Target, a nuclear transport factor 2 family protein from Verrucomicrobiota: MDTNNTISLPAVVASFLGAANRFDAVAAAACFTSDATFRDNGREFIGTAAIERLMTESNEVRPHITVTSAKVDGTTAGIVGTVVGNFPESPVELDFEFQLQDGKISQLTVS
Starting binder, a nanobody: QVQLQESGGGLVQAGGSLRLSCAASGSISSLYNSGWYRQAPGKEREFVATIFDDGDTHYADSVKGRFTISRDNAKNTVYLQMNSLKPEDTAVYYCAVEGYDEDGNDDLTYYWGQGTQVTVSS

The predicted pose of the binder on its target:
């Protein structure tokens, strides 16, 4: 038996994904800076209150993100994730682009 | 350190069955969400099935009704029962698991197995 592949993520990104996969919108939003921008499919959500609302709505379809690859470069982290849940497009492969500031997420773009 | 061991692959005739196992061992306190992916020659790795922490399951359309994912939490093992196999199911099958390490933090870690070959002859 051989060594398994492990995908390394910045701590706050791992925390966000863990919170998202637990459907904990409060914990997920807490990973962002107070003025952070979350862009999803052409929509934009600014600030942790708006992001928490977005995450709360998203949790209705119980989405789960499996990270299949990651590239971390300084304060930028790009991941590819397979998202499954109770929605017609499932399973879907999405790109998550994170900008990090002081150990928090200042910008997230999902496309 | 966590290790995944897939087993149960092999050569089978079309219409046959195989049961894959993925046992997680090492410094992992529990499995969380688990799944199976596959990669055929010249193709990208694709989603097959996942089982959530609460027992909810999801399948790719190409395997619905033929494959069943299950989990034994006491053994930290996830299974894929594959029935009515077709030649297009030929691929290397990879186990993917999420787990918390023994350090007890809230950060999930994603682990992938090395894969097990499934070959379905016509």
């Amino acid at each position: 038996m051989d060594t398994n592949n492990t995908i390394s993520l910045p701590a706050v990104v791992a925390s966000f994904l863990g919170a998202a996969n637990r459907f904990d919108a409060v914990a997920a939003a807490a990973c962002f800076t107070s003025d952070a921008t979350f862009r999803d499919n052409g929509r934009e959500f600014i600030g942790t209150a708006a992001i928490e609302r977005l995450m709360t709505e998203s949790n209705e379809v119980r989405p789960h993100i499996t990270v299949t690859s990651a590239k971390v470069d300084g304060t930028t982290a790009g991941i590819v994730g397979t998202v499954v849940g109770n929605f017609p497009e499932s399973p879907v492969e999405l790109d998550f682009e994170f900008q990090l500031q002081d150990g928090k997420i200042s910008q997230l773009t999902v496309s | 350190q966590v290790q995944l061991q897939e087993s149960g692959g092999g050569l089978v005739q079309a219409g046959g069955s195989l049961r894959l196992s993925c046992a997680a061992s090492g410094s992992i306190s529990s499995l969380y969400n688990s799944g199976w992916y596959r990669q055929a020659p010249g193709k990208e790795r694709e989603f097959v099935a996942t089982i959530f922490d609460d027992g909810d399951t999801h399948y790719a359309d190409s395997v619905k009704g033929r494959f069943t994912i299950s989990r034994d939490n006491a053994k930290n093992t996830v299974y894929l029962q594959m029935n009515s196999l077709k030649p297009e199911d030929t691929a290397v099958y990879y186990c993917a698991v999420e787990g918390y390490d023994e350090d007890g933090n809230d950060d999930l870690t994603y682990y992938w197995g090395q894969g097990t070959q499934v070959t379905v002859s016509s």

Where on this target does the nanobody sit? It covers one face built from three kinds of surface. A helix offers A14, S15, G18, N21 and R22, which are small or polar apart from the charged R22. Neighbouring strands offer H64, T66, V67, T68, T82 and V84. Loops add N5, I7, R62, G85 and P91 around the edge.

And which parts of the nanobody meet it? Numbering the binder straight along its chain, N33 lies in the first binding loop, positions 50 to 58 in the second, and positions 98 to 111 in the long third loop. The framework helps too: the binder's Y37 and F47 rest on the strands, its W112 lies against the target's I7 and T68, and in the second loop its D54 forms a salt bridge with the target's R62.

Everything said here about binding comes from computed structures and computed rankings, not from measurements. Each design is compared with the reference, meaning the best design up to that point. A design that ranks above the reference replaces it; otherwise the reference stays. Try to answer each question before reading on.

Q: Take the starting nanobody as the reference and change Y to Q at position 111, late in the third loop. What is the consequence for binding?

A: Predicted binding is essentially unaltered, so the reference stays. The binder's Y111 only grazes the target's N5 and T6. In its place, Q111 forms a hydrogen bond to T6, while the neighbouring Y110 loses its hydrogen bond to the target's N21. One polar contact arrives as another leaves, which may be why the ranking hardly moves.

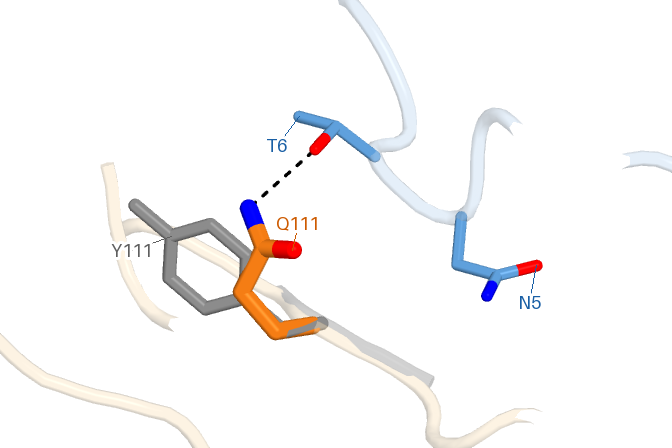
Y to Q at position 111, with the old side chain in gray, the new one in orange, and the target's N5 and T6 in blue. Here and below, any dashes link polar atoms that lie close in one sampled model; the description keeps to bonds found in a majority of the models.

Q: Now the first loop: Y to Q at position 32. In which direction does this push binding?

A: Nowhere, by prediction; the reference is kept. The binder's Y32 lies at the margin, lightly touching the target's N21 and R22, and Q32 makes no steady contact at all. The likely reason is simple: there is little contact here to lose.

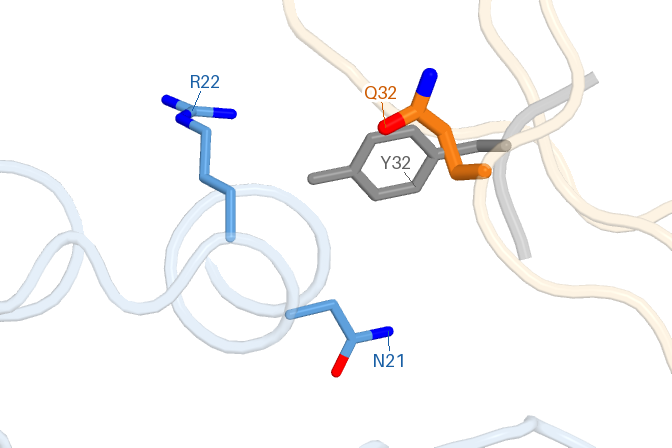
Y to Q at position 32, shown near the target's N21 and R22.

Q: Is D to S at position 107, in the third loop, a neutral change as far as binding goes?

A: Yes, neutral by prediction, and the reference is unchanged. The binder's D107 rests on the target's A14 and hydrogen-bonds to S15. The shorter S107 drops that bond and keeps only a light touch on A14. The contacts alone would suggest a loss, so we can infer that this hydrogen bond carries little weight in the ranking.

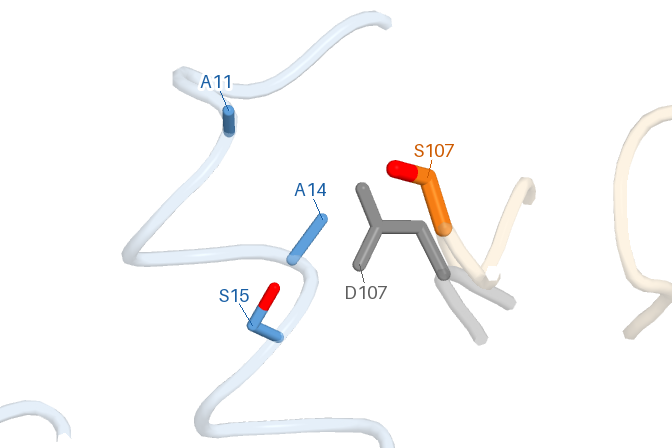
D to S at position 107, shown with the target's A11, A14 and S15.

Q: Three changes now arrive together in the third loop: D to E at 107, L to K at 108 and Y to H at 111. Statement: this design would impair recognition of the target. True?

A: True, recognition is predicted to be impaired, and the reference stays. In the reference, D107 meets the target's A14 and S15, L108 lies against G18, and Y111 skims N5 and T6. The model can't place the new side chains with confidence, so it shows no reliable replacement contacts. Putting a charged K where a nonpolar L met G18 may contribute, but the three changes can't be separated.

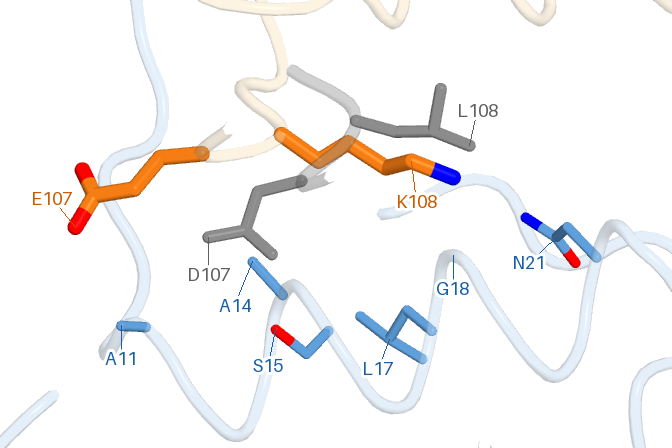
D to E at position 107 and L to K at position 108, shown with the target's A11, A14, S15, L17, G18 and N21.

Q: Move to the second loop, with F to S at 52 and H to S at 58, joined by T to H at 109 in the third. What happens to binding?

A: It is predicted to weaken, so the reference remains. The binder's F52 lies over the target's H64 and V84, H58 covers G85, and T109 lightly meets T6. None of the three replacements is positioned reliably in the model. Serine is small and polar, so lost side-chain bulk at 52 and 58 is a reasonable suspect, though this design can't say which change matters.

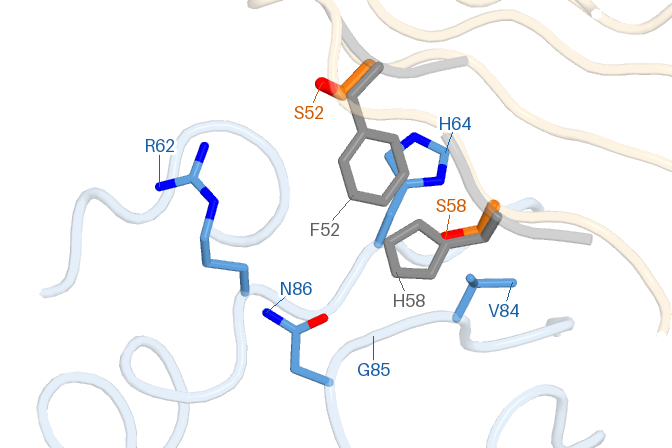
F to S at position 52 and H to S at position 58, shown with the target's R62, H64, V84, G85 and N86.

Q: Stay with the second loop and change T to I at 50, F to L at 52 and H to Y at 58. Which way does binding go?

A: Upward, by prediction, and this design becomes the reference. I50 still rests on the target's V84, now with a more nonpolar side chain. L52 keeps H64 but gives up V84, while Y58 covers both V84 and G85. Elsewhere, the binder's D106 gains a salt bridge with R22, and Y110 loses its bond to N21. Added nonpolar and aromatic surface around V84 may help, but the credit belongs to the set.

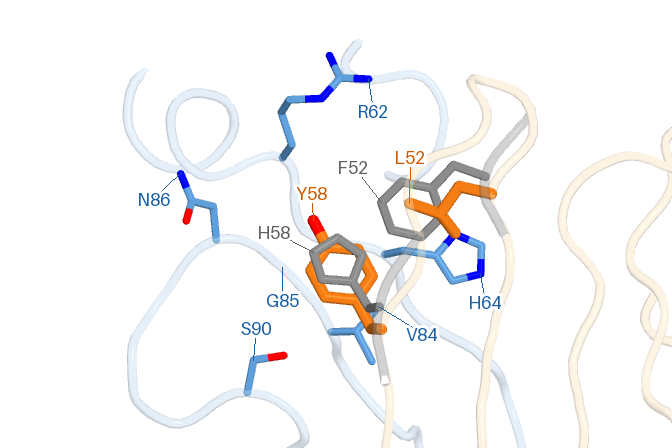
T50I's companions, F to L at position 52 and H to Y at position 58, shown with the target's R62, H64, V84, G85, N86 and S90.

Q: Is E to D at position 102, in the third loop, neutral for binding?

A: Yes, it is predicted to be neutral, and the reference holds. Neither E102 nor D102 steadily touches the target, and both carry a negative charge, so little is expected to change. Elsewhere the binder's E98 now also rests on H64, and the Y110 bond to N21 returns, yet the ranking doesn't respond to either.

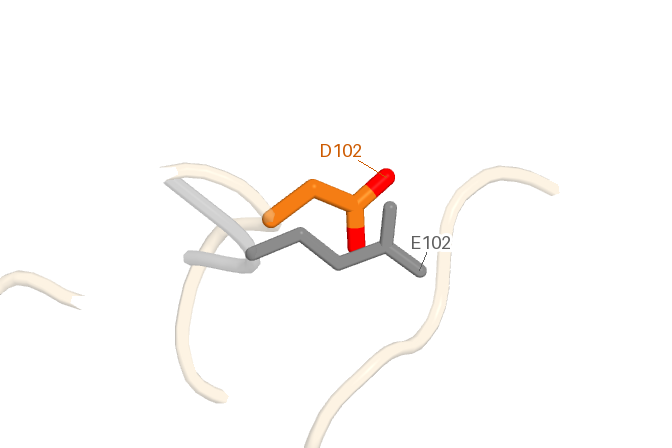
E to D at position 102, where no target residue is close enough to be drawn.

Q: Statement: L to N at position 108 would impair recognition of the target. True?

A: Not true; recognition is predicted to hold steady, and the reference stays. The binder's L108 rests on the target's G18, whereas N108 rests on A14. Y58 gains a hydrogen bond to N86, while D107 loses its bond to S15. These gains and losses may roughly cancel, and a polar but uncharged side chain seems to be tolerated here.

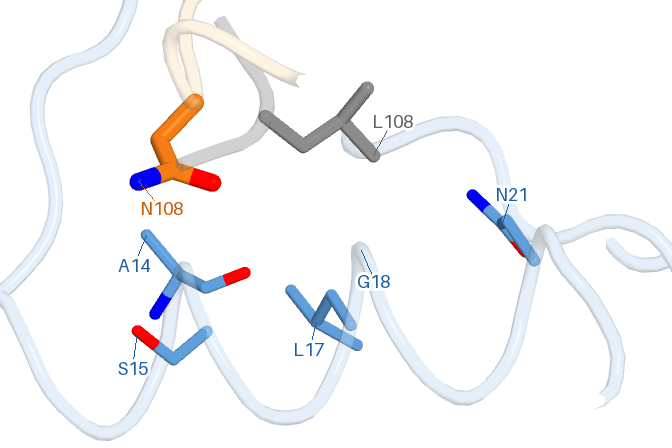
L to N at position 108, shown with the target's A14, S15, L17, G18 and N21.

Q: Change I back to T at 50, Y to P at 100 and L to I at 108, all in one design. What is the effect on binding?

A: None to speak of, by prediction, so the reference is kept. T50 still meets the target's V84. P100 loses the light touch that Y100 had on G18 and N21. I108 reaches further than L108 did, lying against A14, L17, G18 and N21, with a backbone-to-backbone hydrogen bond to A14. The backbone of D106 also bonds to R22, D107 now rests on S15, and Y110 bonds to N21 again. A benefit at one position may be hidden by a cost at another; this design can't tell us.

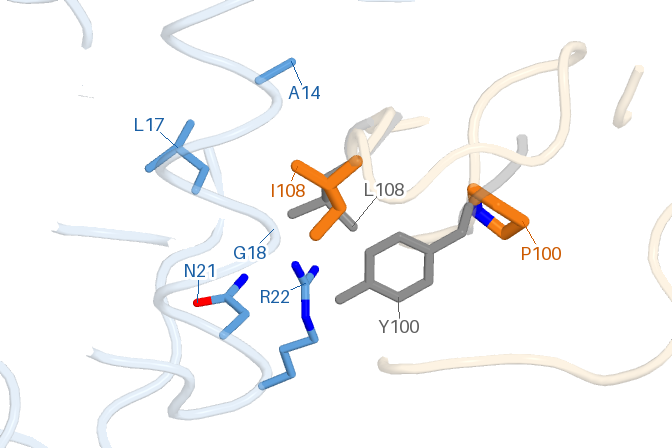
Y to P at position 100 and L to I at position 108, shown with the target's A14, L17, G18, N21 and R22.

Q: Consider N to M at 33, E to D at 98 and Y to R at 111. In which direction do they push binding together?

A: Downward, by prediction, and the reference stays. The binder's N33 and E98 both hydrogen-bond to the target's H64, and Y111 brushes N5 and T6. The model gives no dependable position for any of the new side chains. M can't replace the polar group of N33, which may hurt near H64, but the shares of the three changes remain unknown.

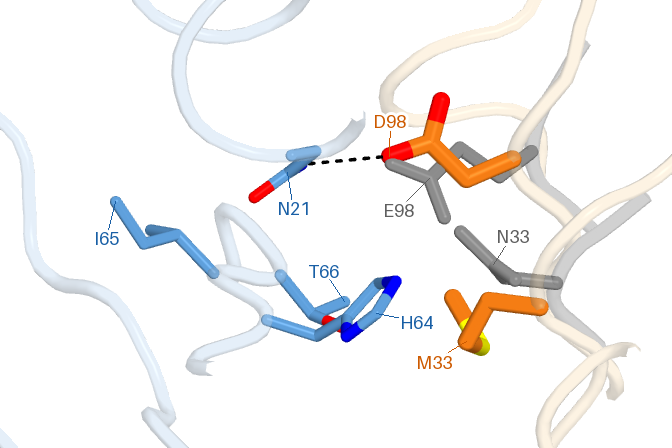
N to M at position 33 and E to D at position 98, shown with the target's N21, H64, I65 and T66.

Q: Is Y to I at position 110, near the end of the third loop, a neutral change?

A: Yes, neutral by prediction; the reference is untouched. The binder's Y110 hydrogen-bonds to the backbone of the target's I65 and lies on T66 and V67. I110 keeps only V67. The nonpolar contact that survives may be enough to hold the ranking, even without the ring or its hydroxyl.

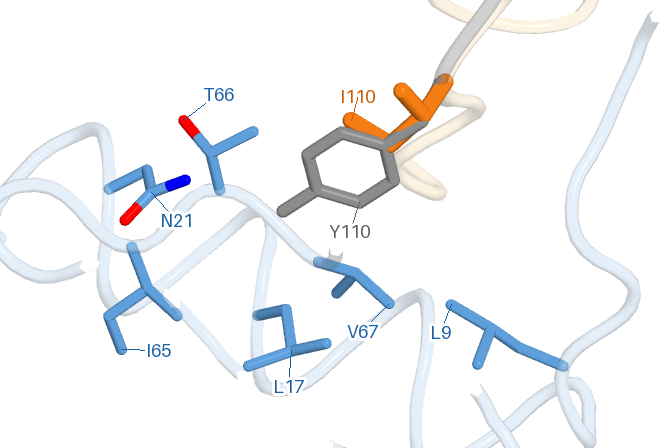
Y to I at position 110, shown with the target's L9, L17, N21, I65, T66 and V67.

Q: Return to position 107, this time changing D to T. Statement: this would impair recognition of the target. True?

A: Not true; recognition is predicted to stay level, and the reference remains. T107 has no steady contact with the target, so both the touch on A14 and the bond to S15 are gone. Y58 gains a hydrogen bond to N86, which may compensate. As with S at this position, losing the acid costs little in the prediction.

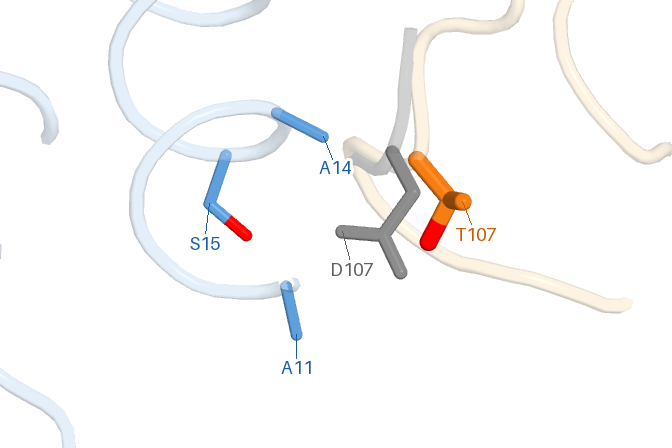
D to T at position 107, shown with the target's A11, A14 and S15.

Q: What if Y becomes F at position 110, keeping the ring but removing the hydroxyl?

A: Predicted binding is again about the same, and the reference stays. F110 rests on the target's V67, but the bond to the backbone of I65 and the contact with T66 disappear. Since I was also tolerated here, neither the hydroxyl nor the aromatic ring appears essential to the ranking.

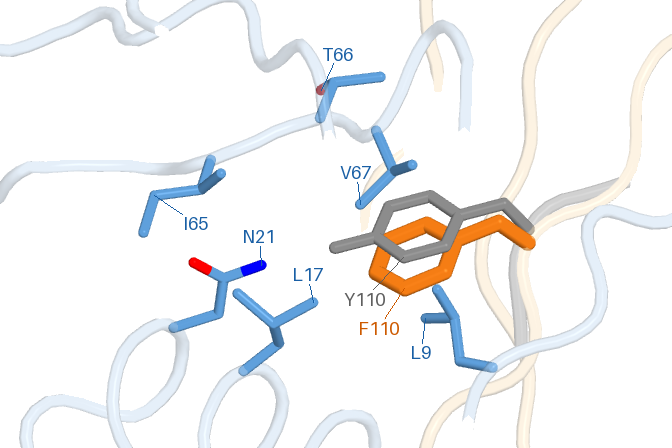
Y to F at position 110, shown with the target's L9, L17, N21, I65, T66 and V67.

Q: Back to position 108, now L to V and nothing else. Which way does binding move?

A: Strongly upward, by prediction, and this design becomes the reference. L108 rested only on the target's G18. V108 lies against A14, L17 and G18, and adds a backbone-to-backbone hydrogen bond with A14. Y58 also bonds to N86, D107 rests on S15, and Y110 bonds to N21. A compact nonpolar side chain seems to suit this small-residue patch. Still, I108 made similar contacts in a mixed design without a gain, so contacts don't fully explain the size of this one.

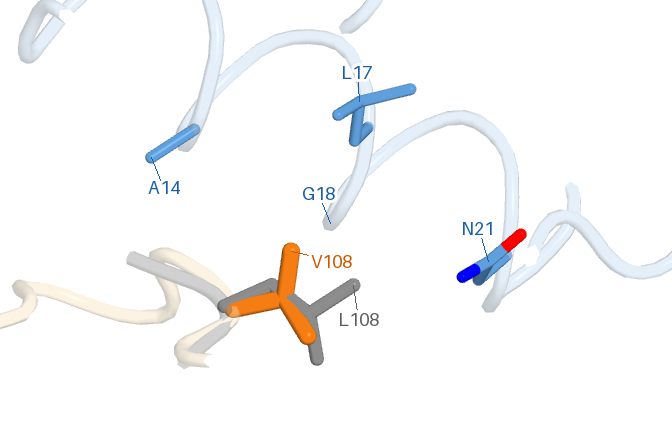
L to V at position 108, shown with the target's A14, L17, G18 and N21.

Q: Is I to V at position 50, in the second loop, neutral for binding?

A: No, it is predicted to be detrimental, so the reference stands. The puzzle is that I50 and V50 both rest on the target's V84, and no other contact is seen to change. V is slightly smaller, but the contacts don't explain the drop.

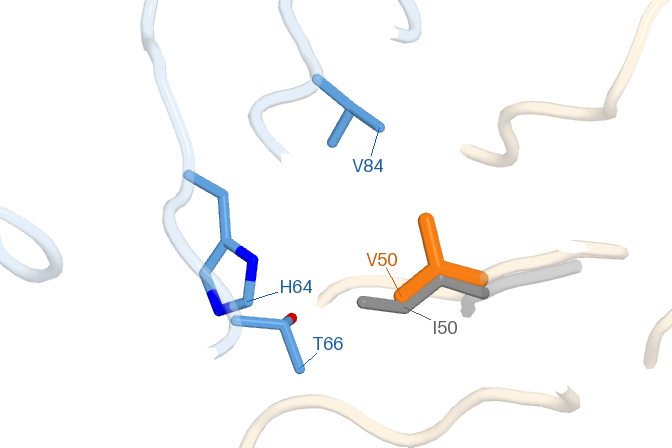
I to V at position 50, shown with the target's H64, T66 and V84.

Q: Statement: D to G at position 106, in the third loop, would impair recognition of the target. True?

A: Not true; recognition is predicted to improve, and this design becomes the reference. Removing an acid near the target's positive R22 sounds risky. But in the reference it is the backbone at 106 that hydrogen-bonds to R22, and G106 keeps that bond. The side chain therefore seems dispensable. Y100 also comes to rest on N21, though whether that accounts for the gain is uncertain.

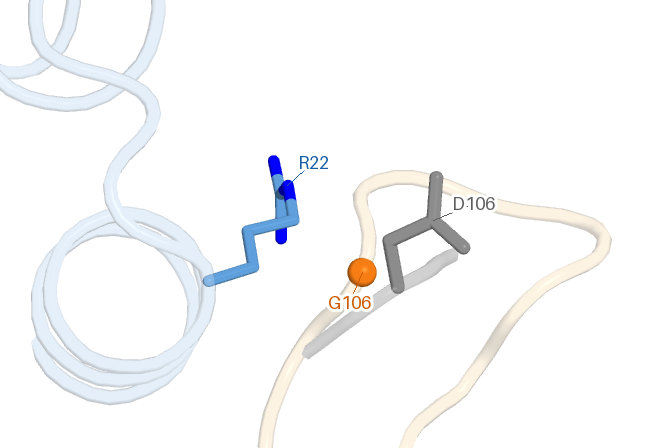
D to G at position 106, shown with the target's R22.

Q: Last, combine I to L at 50, Y to W at 58 and Y to L at 111. What is the consequence for binding?

A: A large predicted loss, so the reference is kept. L50 leaves the target's V84 for H64. W58 still covers V84 and G85 and adds N86, while L111 stays on T6. New polar contacts appear: N33 to H64, Y37 to T66, and a salt bridge from D56 to R62. In exchange, Y37 gives up T68 and its bond to T82, and F47 gives up T82. The disturbed framework contacts may matter more than the new ones, but no single change can be blamed.

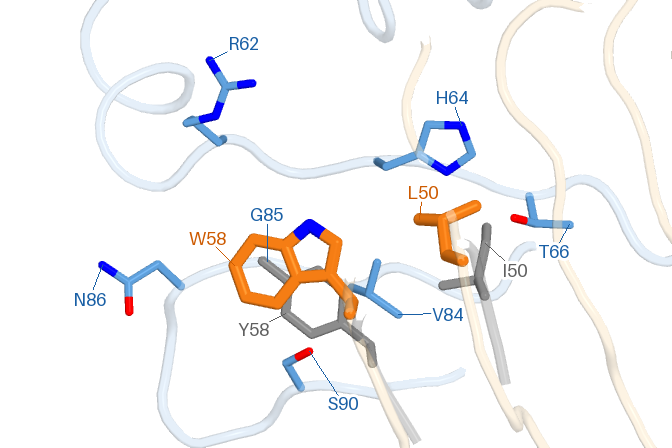
I to L at position 50 and Y to W at position 58, shown with the target's R62, H64, T66, V84, G85, N86 and S90.

So which design finishes on top? It is the one carrying I50, L52, Y58, G106 and V108, and it is predicted to bind far better than the starting nanobody.

Final binder: QVQLQESGGGLVQAGGSLRLSCAASGSISSLYNSGWYRQAPGKEREFVAIILDDGDTYYADSVKGRFTISRDNAKNTVYLQMNSLKPEDTAVYYCAVEGYDEDGNGDVTYYWGQGTQVTVSS

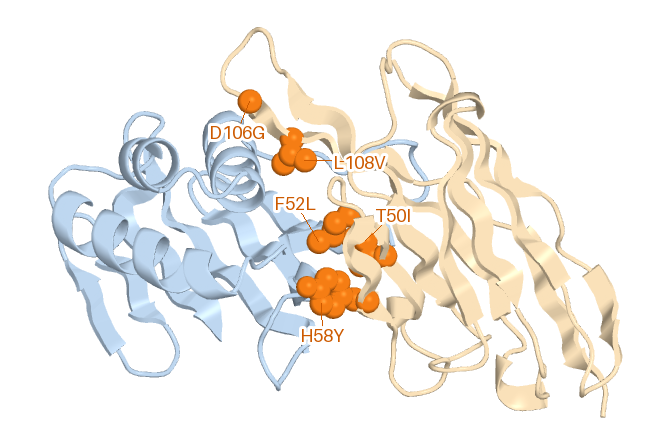
The whole final complex, with the target in pale blue, the binder in pale orange, and the side chains that differ from the start as orange spheres.

What, then, does this target want from a binder? Beside the helix, the predictions favor V at position 108, where a compact nonpolar side chain lies against the target's A14, L17 and G18. N at 108 merely matched L, and K appeared only in a weakened trio. At 106 they favor G, with the backbone holding R22.

Over the strands, they favor I at 50, resting on V84. V there ranks lower on its own, and L came with a large loss in a mixed design. L52 and Y58, over H64, V84 and G85, arrived together with I50, so their separate worth is unknown. S at both 52 and 58, or W at 58, appeared only in designs that lost ground.

Where is there freedom? On the references where they were tried, 107 accepted S or T, 110 accepted I or F, 111 accepted Q, 32 accepted Q and 102 accepted D. Those allowances may not carry over to the final design.

What calls for caution? The predictions favor keeping N33 and E98, the polar partners of H64, since the one design that altered them, along with 111, fell back. The binder's Y37, F47, D54 and W112 hold steady contacts but were never changed, so their importance is inferred only from the model. The binder's E44 sits close to the target's E93, a pairing of like charges that also remains untested. Finally, the predictions favor changing one position at a time here, because the mixed designs leave the most questions open.